The target is an ABC transporter domain-containing protein from Cytophagales.

Target sequence: MNVTATNLGKRFNREWVFRNFNFEFSSGKTYAITGPNGCGKSTMMQVLWGQMHPSAGILQYSDVEPSEIYKSVAIAAPYMDLIDELTTEEMILFHFKFKKSRLPVGDILKNSGLGASRNKPIQSFSSGMRQRLKLTLAFYSEADLIFLDEPCTNLDKTSIEWYHDHLRQLPANSIIFIASNQEQEYPASAVMIDIMSYK

Starting nanobody, numbered sequentially along the chain: EVQLVESGGGLVQAGGSLRLSCAASGRTSNIKLMGWFRQAPGKERTFVARIDLDTGSTYYADSVKGRFTISRDNAKNTVYLQMNSLKPEDTAIYYCAAYAIYFALLIRTYWGQGTQVTVSS

The two are predicted to dock like this:
């Protein structure tokens, strides 16, 4: 799958978050969307994954109609909710009622590093455990496009290593989008896109 | 957006019954789970019951099992909490919650404004 942006732009209240964006995102590559906090990284991500309609230009997904792209997308983002009264296992089972998983639930639990918390309610999770669960749900969803918005938020050093190990294990044909202002959140091989260049 | 409106609260004697309703409006087609929480004065909000709107499966907190029943009417976008054998410790503001799933499993949580239930001895 390729994703092609042609003169793409998004505006709120007469102010462009980004504009004149021309880019082709290729299968098997990682893209880092960078810029200071509040510059519009999450807005660009939401446009790219098809939730937010652009104000200008065209966004094309080579093999998929825009109305169907959500089936090919996996997301981990700070503004995503978890269901606090569910346990770890219940949340994973709930998520994968609606999304195909790449592995059985038991293997997902093991690989997440949250296996000891299998029966723990999410309400009692640390912020780091919450982030690890969000990443786990995204990593083990079947998807062609994977969007990670500030993925290392609240992760300690060991958990960042876990994150990178999982990032490397994603399917070879995936397109990975990482919104970040921290170099540790994306691999050195990532293609850099500075949103400030498109203001 | 989703809006939730609770109704059916009030004053009841211990041993009595009440039925709460929560009507959802707005973009309700994405709601997959609904439930009830309660908050007694000076205490944290706690889980009471939830229902899966697709399957009808229910789940209850231990403190209410056998006394409370959650049910749904999907045609009306409404869930109910039938509360029987009420005890003074059931006194709380009861909140409805809805969990909506958007784009590639983004979850949004919506809360009602609450309805007071008071159980007198």
């Amino acid at each position: 799958m390729n994703v092609t942006a042609t003169n793409l732009g998004k505006r709120f209240n007469r102010e462009w978050v980004f504009r004149n964006f021309n880019f082709e995102f290729s299968s098997g590559k990682t893209y880092a969307i960078t810029g200071p906090n509040g510059c519009g990284k999450s807005t660009m991500m939401q446009v790219l994954w098809g939730q937010m309609h652009p104000s200008a230009g065209i966004l094309q997904y080579s093999d998929v109609e825009p109305s169907e792209i959500y089936k090919s997308v996996a997301i981990a983002a700070p503004y995503m909710d978890l269901i606090d009264e569910l346990t770890t296992e219940e949340m994973i089972l709930f998520h994968f009622k609606f999304k195909k998983s790449r592995l059985p639930v038991g293997d997902i639990l093991k690989n997440s590093g949250l296996g000891a918390s299998r029966n723990k309610p999410i309400q009692s999770f640390s912020s780091g455990m919450r982030q690890r669960l969000k990443l786990t749900l995204a990593f083990y969803s079947e998807a062609d496009l994977i969007f990670l918005d500030e993925p290392c938020t609240n992760l300690d050093k060991t958990s960042i290593e876990w994150y990178h190990d999982h990032l490397r294990q994603l399917p070879a044909n995936s397109i990975i989008f990482i919104a970040s202002n921290q170099e540790q959140e994306y691999p050195a091989s990532a293609v850099m896109i500075d949103i400030m260049s498109y203001k | 957006e989703v809006q939730l409106v609770e109704s059916g609260g009030g004053l009841v004697q211990a041993g009595g019954s009440l039925r709460l309703s929560c009507a959802a409006s707005g973009r309700t087609s994405n709601i997959k789970l609904m439930g009830w929480f309660r908050q007694a004065p000076g205490k944290e909000r706690t889980f009471v019951a939830r229902i899966d709107l697709d399957t009808g499966s229910t789940y209850y907190a231990d403190s209410v099992k056998g006394r409370f029943t959650i049910s749904r009417d999907n045609a009306k976008n409404t869930v109910y909490l039938q509360m029987n054998s009420l005890k003074p410790e059931d006194t709380a503001i009861y909140y409805c919650a809805a969990y909506a799933i958007y784009f590639a499993l983004l979850i949004r949580t919506y809360w009602g404004q609450g309805t007071q239930v008071t159980v007198s001895s």

Every structure and every effect on binding described here comes from computation, not from measurement.

## Mutant 1: K32G, L33I, I101V

All three changes involve binder residues that lie against target phenylalanines: Lys32 touches Phe98, Leu33 touches Phe94, and Ile101 touches both. The modelled interaction gets stronger, and this mutant becomes the parent, the design on which further changes are made.

Gly32 only grazes the target, but Val101 keeps both rings and Ile33 adds the target's Leu86. The binder's Asp54 also gains a salt bridge to target Lys97. Smaller side chains may let the loops settle better, though no single change can be credited.

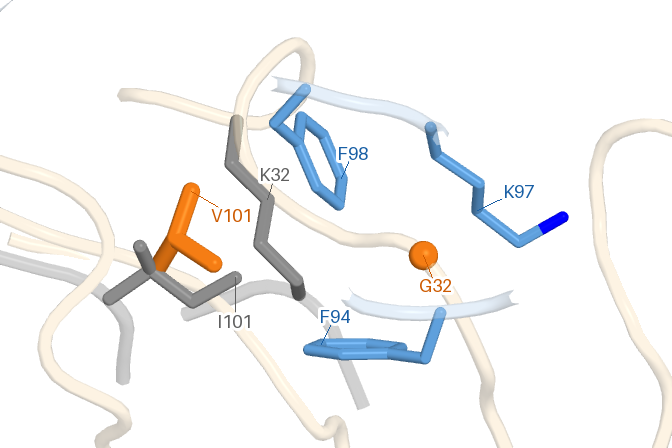
I101V and K32G near target Phe94, Lys97 and Phe98, with old side chains in gray, new ones in orange and target residues in blue. Dashes in these pictures mark polar contacts in a single prediction; some don't hold up in repeat predictions, and the text doesn't count them.

## Mutant 2: D54E, Y99F, F103L

In the parent, Asp54 pairs with target Lys97, Tyr99 hydrogen-bonds to target Glu85, and Phe103 rests against the target's Trp49, Gly50, Gln51, Ile69 and Tyr70. With all three replaced, predicted affinity decreases, so the parent stays.

Glu54 preserves the salt bridge. Phe99, however, has no hydroxyl to offer Glu85, and Leu103 reaches only Trp49 and Tyr70. The missing hydrogen bond and the thinner packing are both plausible causes.

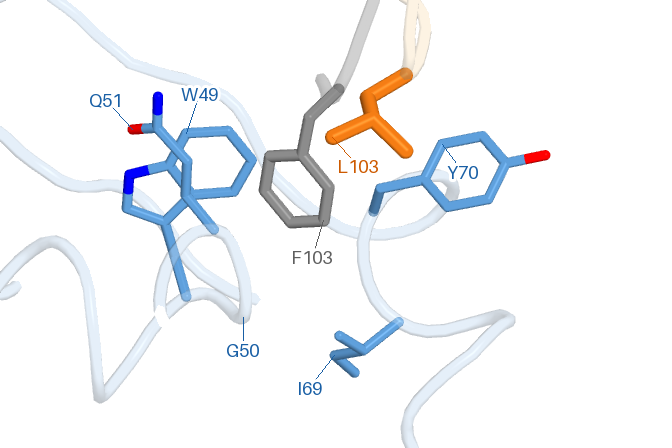
F103L beside target Trp49, Gly50, Gln51, Ile69 and Tyr70.

## Mutant 3: I33D, A104R, L105R

These changes put charges at three nonpolar binder positions. Ile33 touches the target's Leu86 and Phe94, Ala104 its Tyr70, Val73 and Ile75, and Leu105 its His95, Phe98 and Lys99. The combination is predicted to be strongly deleterious and is dropped.

No reliable binding arrangement emerges, so there are no new contacts to read. Burying charges against greasy side chains is probably costly, and Arg105 may also be repelled by Lys99.

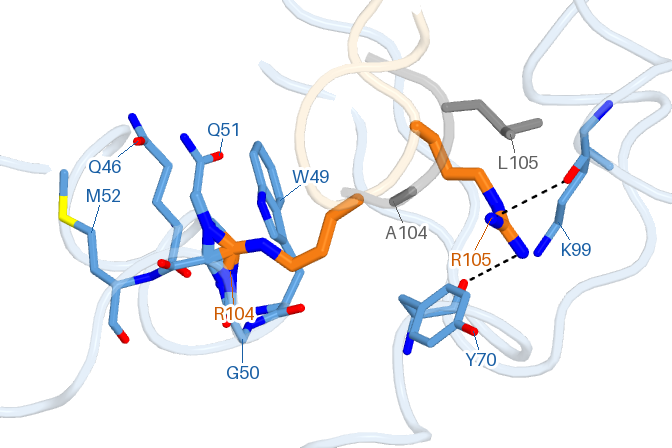
L105R and A104R, with target residues including Trp49, Tyr70, Phe98 and Lys99.

## Mutant 4: N30D, Y99N, F103W, L106N

The parent's Asn30 just brushes target Phe98, while Tyr99 meets target Ile83, Glu85 and Phe94. Phe103 covers the patch around target Trp49 and Tyr70, and Leu106 touches target Met80. The modelled interaction gets much weaker, and the parent is kept.

The nanobody can no longer be placed with confidence. Asparagines at 99 and 106 likely give up hydrophobic packing, and tryptophan may be too bulky at 103, but these effects cannot be separated.

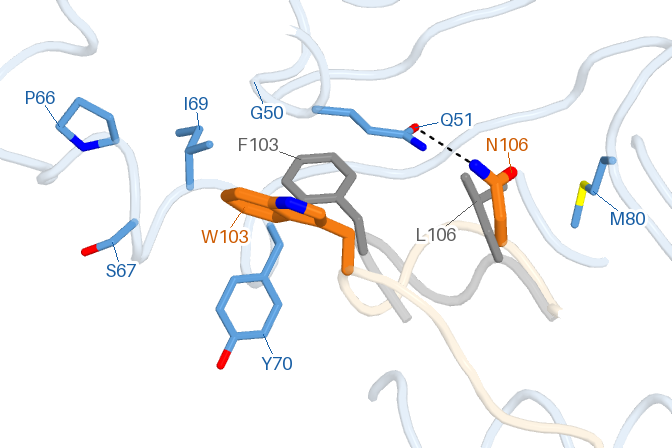
F103W and L106N, with target residues including Gln51, Ile69, Tyr70 and Met80.

## Mutant 5: D54V, Y99D, I107H

Here the binder trades Asp54, the partner of target Lys97, and Tyr99, the partner of target Glu85. It also replaces Ile107, which nestles against target Ile83, Met91 and Phe94. Predicted affinity decreases sharply, and none of the changes is retained.

The modelled complex is too uncertain to interpret. On chemical grounds, valine cannot form the salt bridge, Asp99 could repel Glu85, and histidine may be too polar for the spot Ile107 fills.

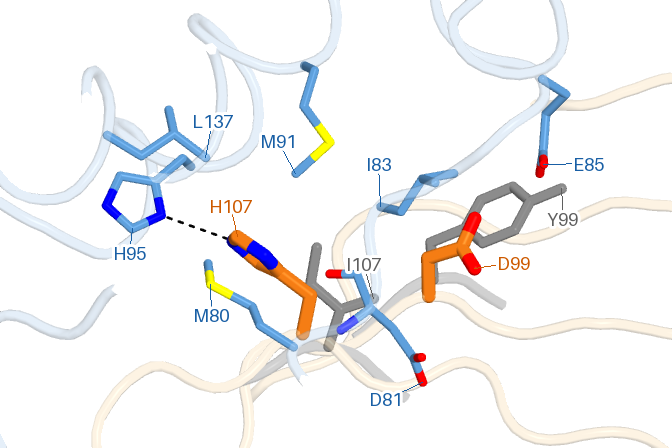
I107H and Y99D, with target residues including Asp81, Ile83, Glu85 and Met91.

## Mutant 6: L105A

A single change trims the binder's Leu105, which lies against target His95, Phe98 and Lys99. It is predicted to be beneficial and is carried into a new parent.

Ala105 holds on to Lys99 alone, while target Ile75 now meets the binder's Phe103 instead of Ala104. Losing contacts does not explain a gain. One possibility is that leucine crowds this spot and alanine lets the CDR3 loop sit more comfortably.

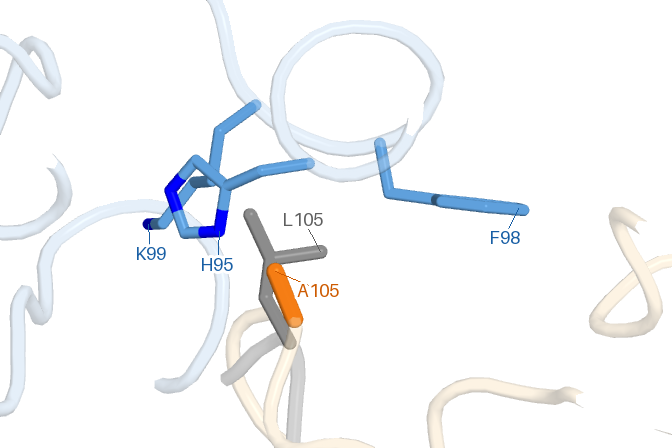
L105A beside target His95, Phe98 and Lys99.

## Mutant 7: N30L

The binder's Asn30, in glancing contact with target Phe98, becomes leucine. Predicted affinity is essentially unchanged, and the parent keeps its asparagine.

Leu30 also only skims Phe98. This position seems too peripheral for a hydrophobic side chain to bury much surface.

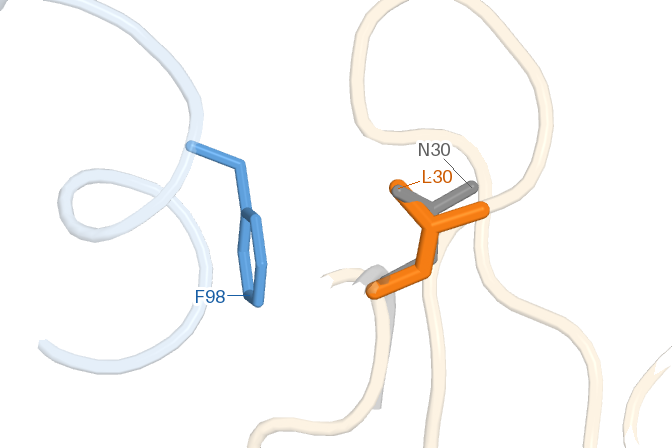
N30L near target Phe98.

## Mutant 8: I33L, R50N, I107D

The parent's Arg50 forms a salt bridge with target Glu90, hydrogen-bonds to the backbone of Glu85 and leans on Leu86. Ile33 touches target Leu86 and Phe94, and Ile107 touches target Asp81, Ile83, Met91 and Phe94. With these changes the modelled interaction gets far weaker, so the mutant is discarded.

The nanobody shifts on the target. Leu33 still reaches Phe94, but Asn50 loses the salt bridge and Asp107 finds no lasting partner. An acid probably fits poorly on a hydrophobic surface next to Asp81, compounding the loss of arginine.

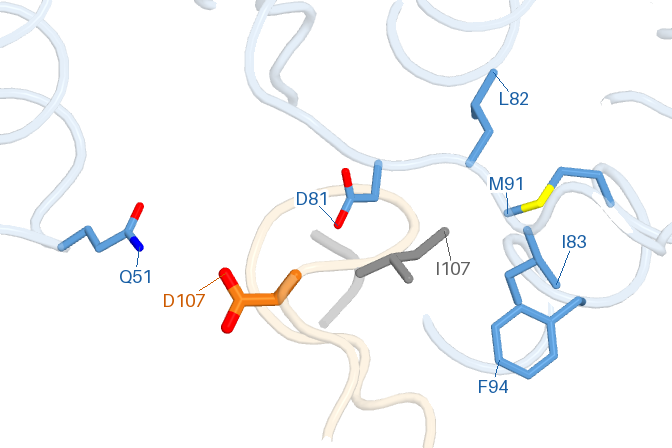
I107D, with target residues including Asp81, Ile83, Met91 and Phe94.

## Mutant 9: S57A, Y102F, L106I

On the binder, Ser57 has no stable contact, Tyr102 grazes target Gln51, and Leu106 sits against target Ile75 and Met80. The set is predicted to be deleterious, leaving the parent in place.

Neither Ala57 nor Phe102 engages the target, and Ile106 leaves its hydrophobic partners for Gln51. The binder's Ala104 also loses target Val73. A rearranged CDR3 may be responsible, though which change drives it is unclear.

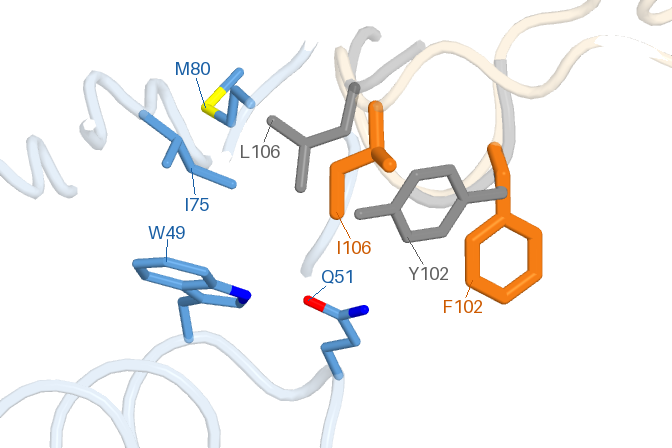
L106I and Y102F near target Trp49, Gln51, Ile75 and Met80.

## Mutant 10: M34T, D52Y, L53W, T55D

Of these four binder residues, only Asp52 steadily contacts the target, through a salt bridge to Lys97. Predicted affinity increases, and all four changes pass into the new parent.

Tyr52 now lies against target Phe94 and Lys97, while Asp55 takes up a salt bridge to that lysine. Thr34 and Trp53 make no persistent contact. The likely advantage is that CDR2 adds aromatic packing without giving up charge pairing, although the changes are not tested separately.

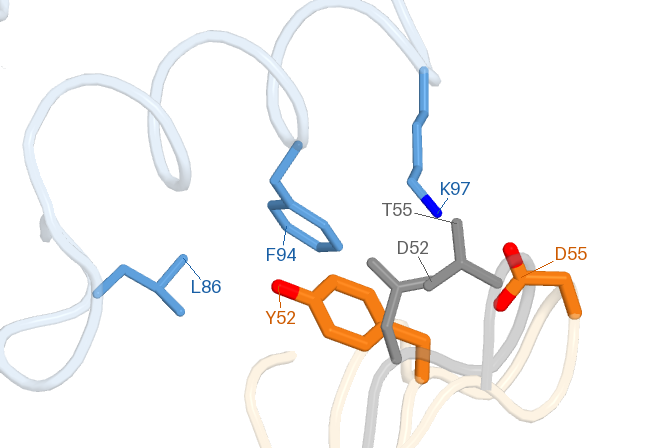
D52Y and T55D beside target Leu86, Phe94 and Lys97.

## Mutant 11: I33L, Y52E, A105L

Binder positions 33 and 105 return to leucine, and 52 becomes acidic again. In the parent, Ile33 touches target Phe94, Tyr52 touches Phe94 and Lys97, and Ala105 touches Lys99. The result is a large decrease in predicted affinity, and the parent stands.

Both leucines keep those partners and Glu52 forms a salt bridge with Lys97, so the contacts explain little of the size of the drop. Losing the tyrosine ring may matter, as may renewed bulk at 105, consistent with mutant 6.

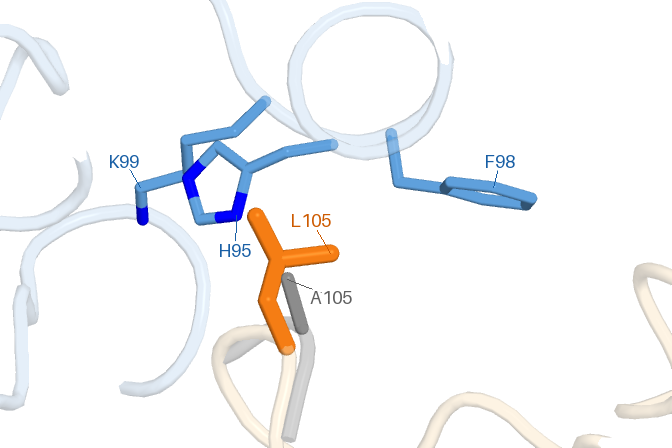
A105L beside target His95, Phe98 and Lys99.

## Mutant 12: Y99S, F103L, T109P

The parent's Tyr99 contacts target Ile83 and Glu85, and its Phe103 spans the target's Trp49 and Tyr70 patch, now including Val73 and Ile75. Thr109 makes backbone and side-chain hydrogen bonds with target Asp81. Replacing all three is predicted to be highly deleterious, and the mutant is set aside.

No dependable placement is found. Serine and leucine probably leave space unfilled, while proline lacks both the hydroxyl and the backbone NH of threonine.

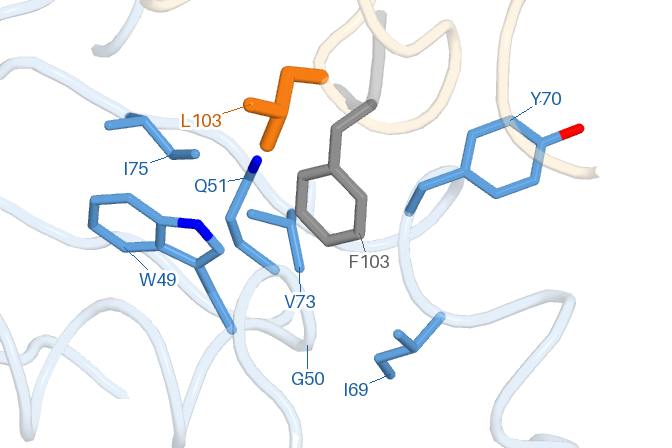
F103L, with target residues including Trp49, Tyr70, Val73 and Ile75.

## Mutant 13: V101I, Y102N, F103L, T109G

All four changes fall in the binder's CDR3. Val101 touches target Phe94 and Phe98, Tyr102 brushes Gln51, Phe103 fills the patch around Trp49, and Thr109 bonds to Asp81. The modelled interaction gets much weaker, so the parent is unchanged.

Ile101 keeps both rings and Asn102 stays marginal, but Leu103 touches only target Tyr70 and Gly109 retains only the backbone hydrogen bond. Every mutant carrying F103L has fared worse, which suggests that the ring matters, although that change never appears alone.

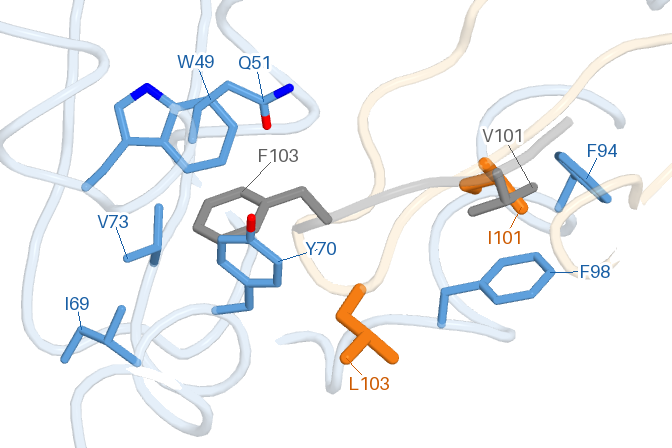
F103L and V101I, with target residues including Trp49, Tyr70, Phe94 and Phe98.

## Mutant 14: N30A, W53I, S57A, L106I

The binder's Asn30, Trp53 and Ser57 have no steady partners, while Leu106 touches target Ile75 and Met80. Together the changes are predicted to be neutral, and they are not adopted.

The first three positions remain unengaged, and Ile106 keeps both of leucine's partners. Isoleucine can apparently serve here, so the loss in mutant 9 may reflect Y102F or the different parent.

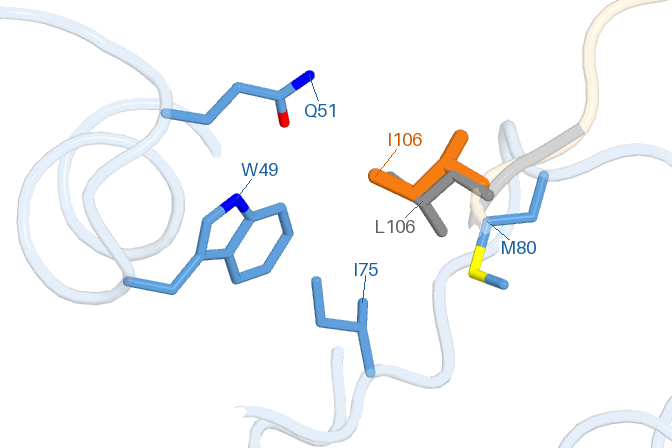
L106I near target Trp49, Gln51, Ile75 and Met80.

## Mutant 15: R50K, D54N, V101I

In the parent, Arg50 pairs with target Glu90 and touches Leu86, Asp54 pairs with target Lys97, and Val101 rests on target Phe94 and Phe98. Predicted affinity decreases steeply, and the parent is retained.

Lys50 and Ile101 keep the same partners, whereas Asn54 hardly reaches Lys97. The lost salt bridge is the most visible explanation, but subtler costs from lysine's geometry or extra bulk at 101 cannot be excluded.

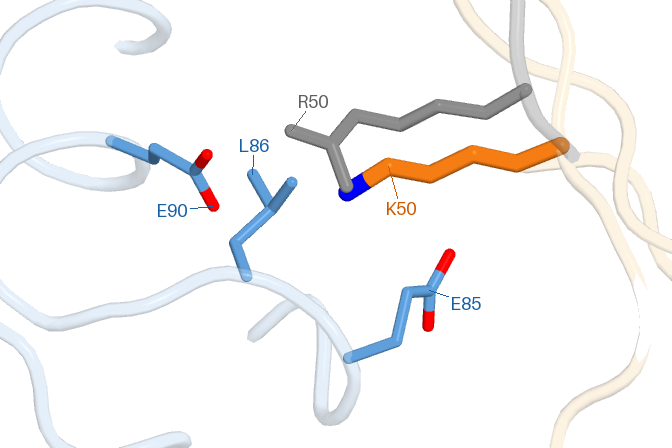
R50K beside target Glu85, Leu86 and Glu90.

## What this target wants

The best design overall is mutant 10, with a modelled interaction far stronger than that of the starting nanobody. It carries K32G, L33I, M34T, D52Y, L53W, T55D, I101V and L105A.

Final sequence: EVQLVESGGGLVQAGGSLRLSCAASGRTSNIGITGWFRQAPGKERTFVARIYWDDGSTYYADSVKGRFTISRDNAKNTVYLQMNSLKPEDTAIYYCAAYAVYFAALIRTYWGQGTQVTVSS

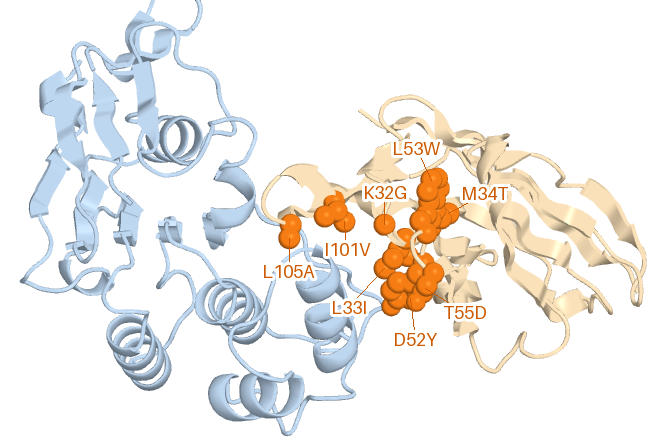
The whole final complex, with the target in pale blue, the binder in pale orange and side chains that differ from the start as orange spheres.

The predictions favor a closely fitted hydrophobic center. The binder's Phe103 spreads over the target's Trp49 and Tyr70 patch, leucine or isoleucine at 106 meets target Ile75 and Met80, and Ile107 covers target Ile83. The binder's Ile33, Tyr52 and Val101 gather around target Phe94. Small side chains appear to suit binder positions 104 and 105, with direct evidence for alanine over leucine at 105.

Around that center, the favored binder answers the target's charges: Arg50 for Glu90, Asp54 and Asp55 for Lys97, and hydrogen bonds from Tyr99 to Glu85 and from Thr109 to Asp81. Binder positions 30, 53 and 57 look tolerant of change.

The predictions argue against charges at binder positions 33, 104, 105 and 107, against replacing Tyr99 or Phe103, and against removing the charges at 50 and 54. These warnings come from mutants with several changes, so they apply more firmly to the combinations than to any one position.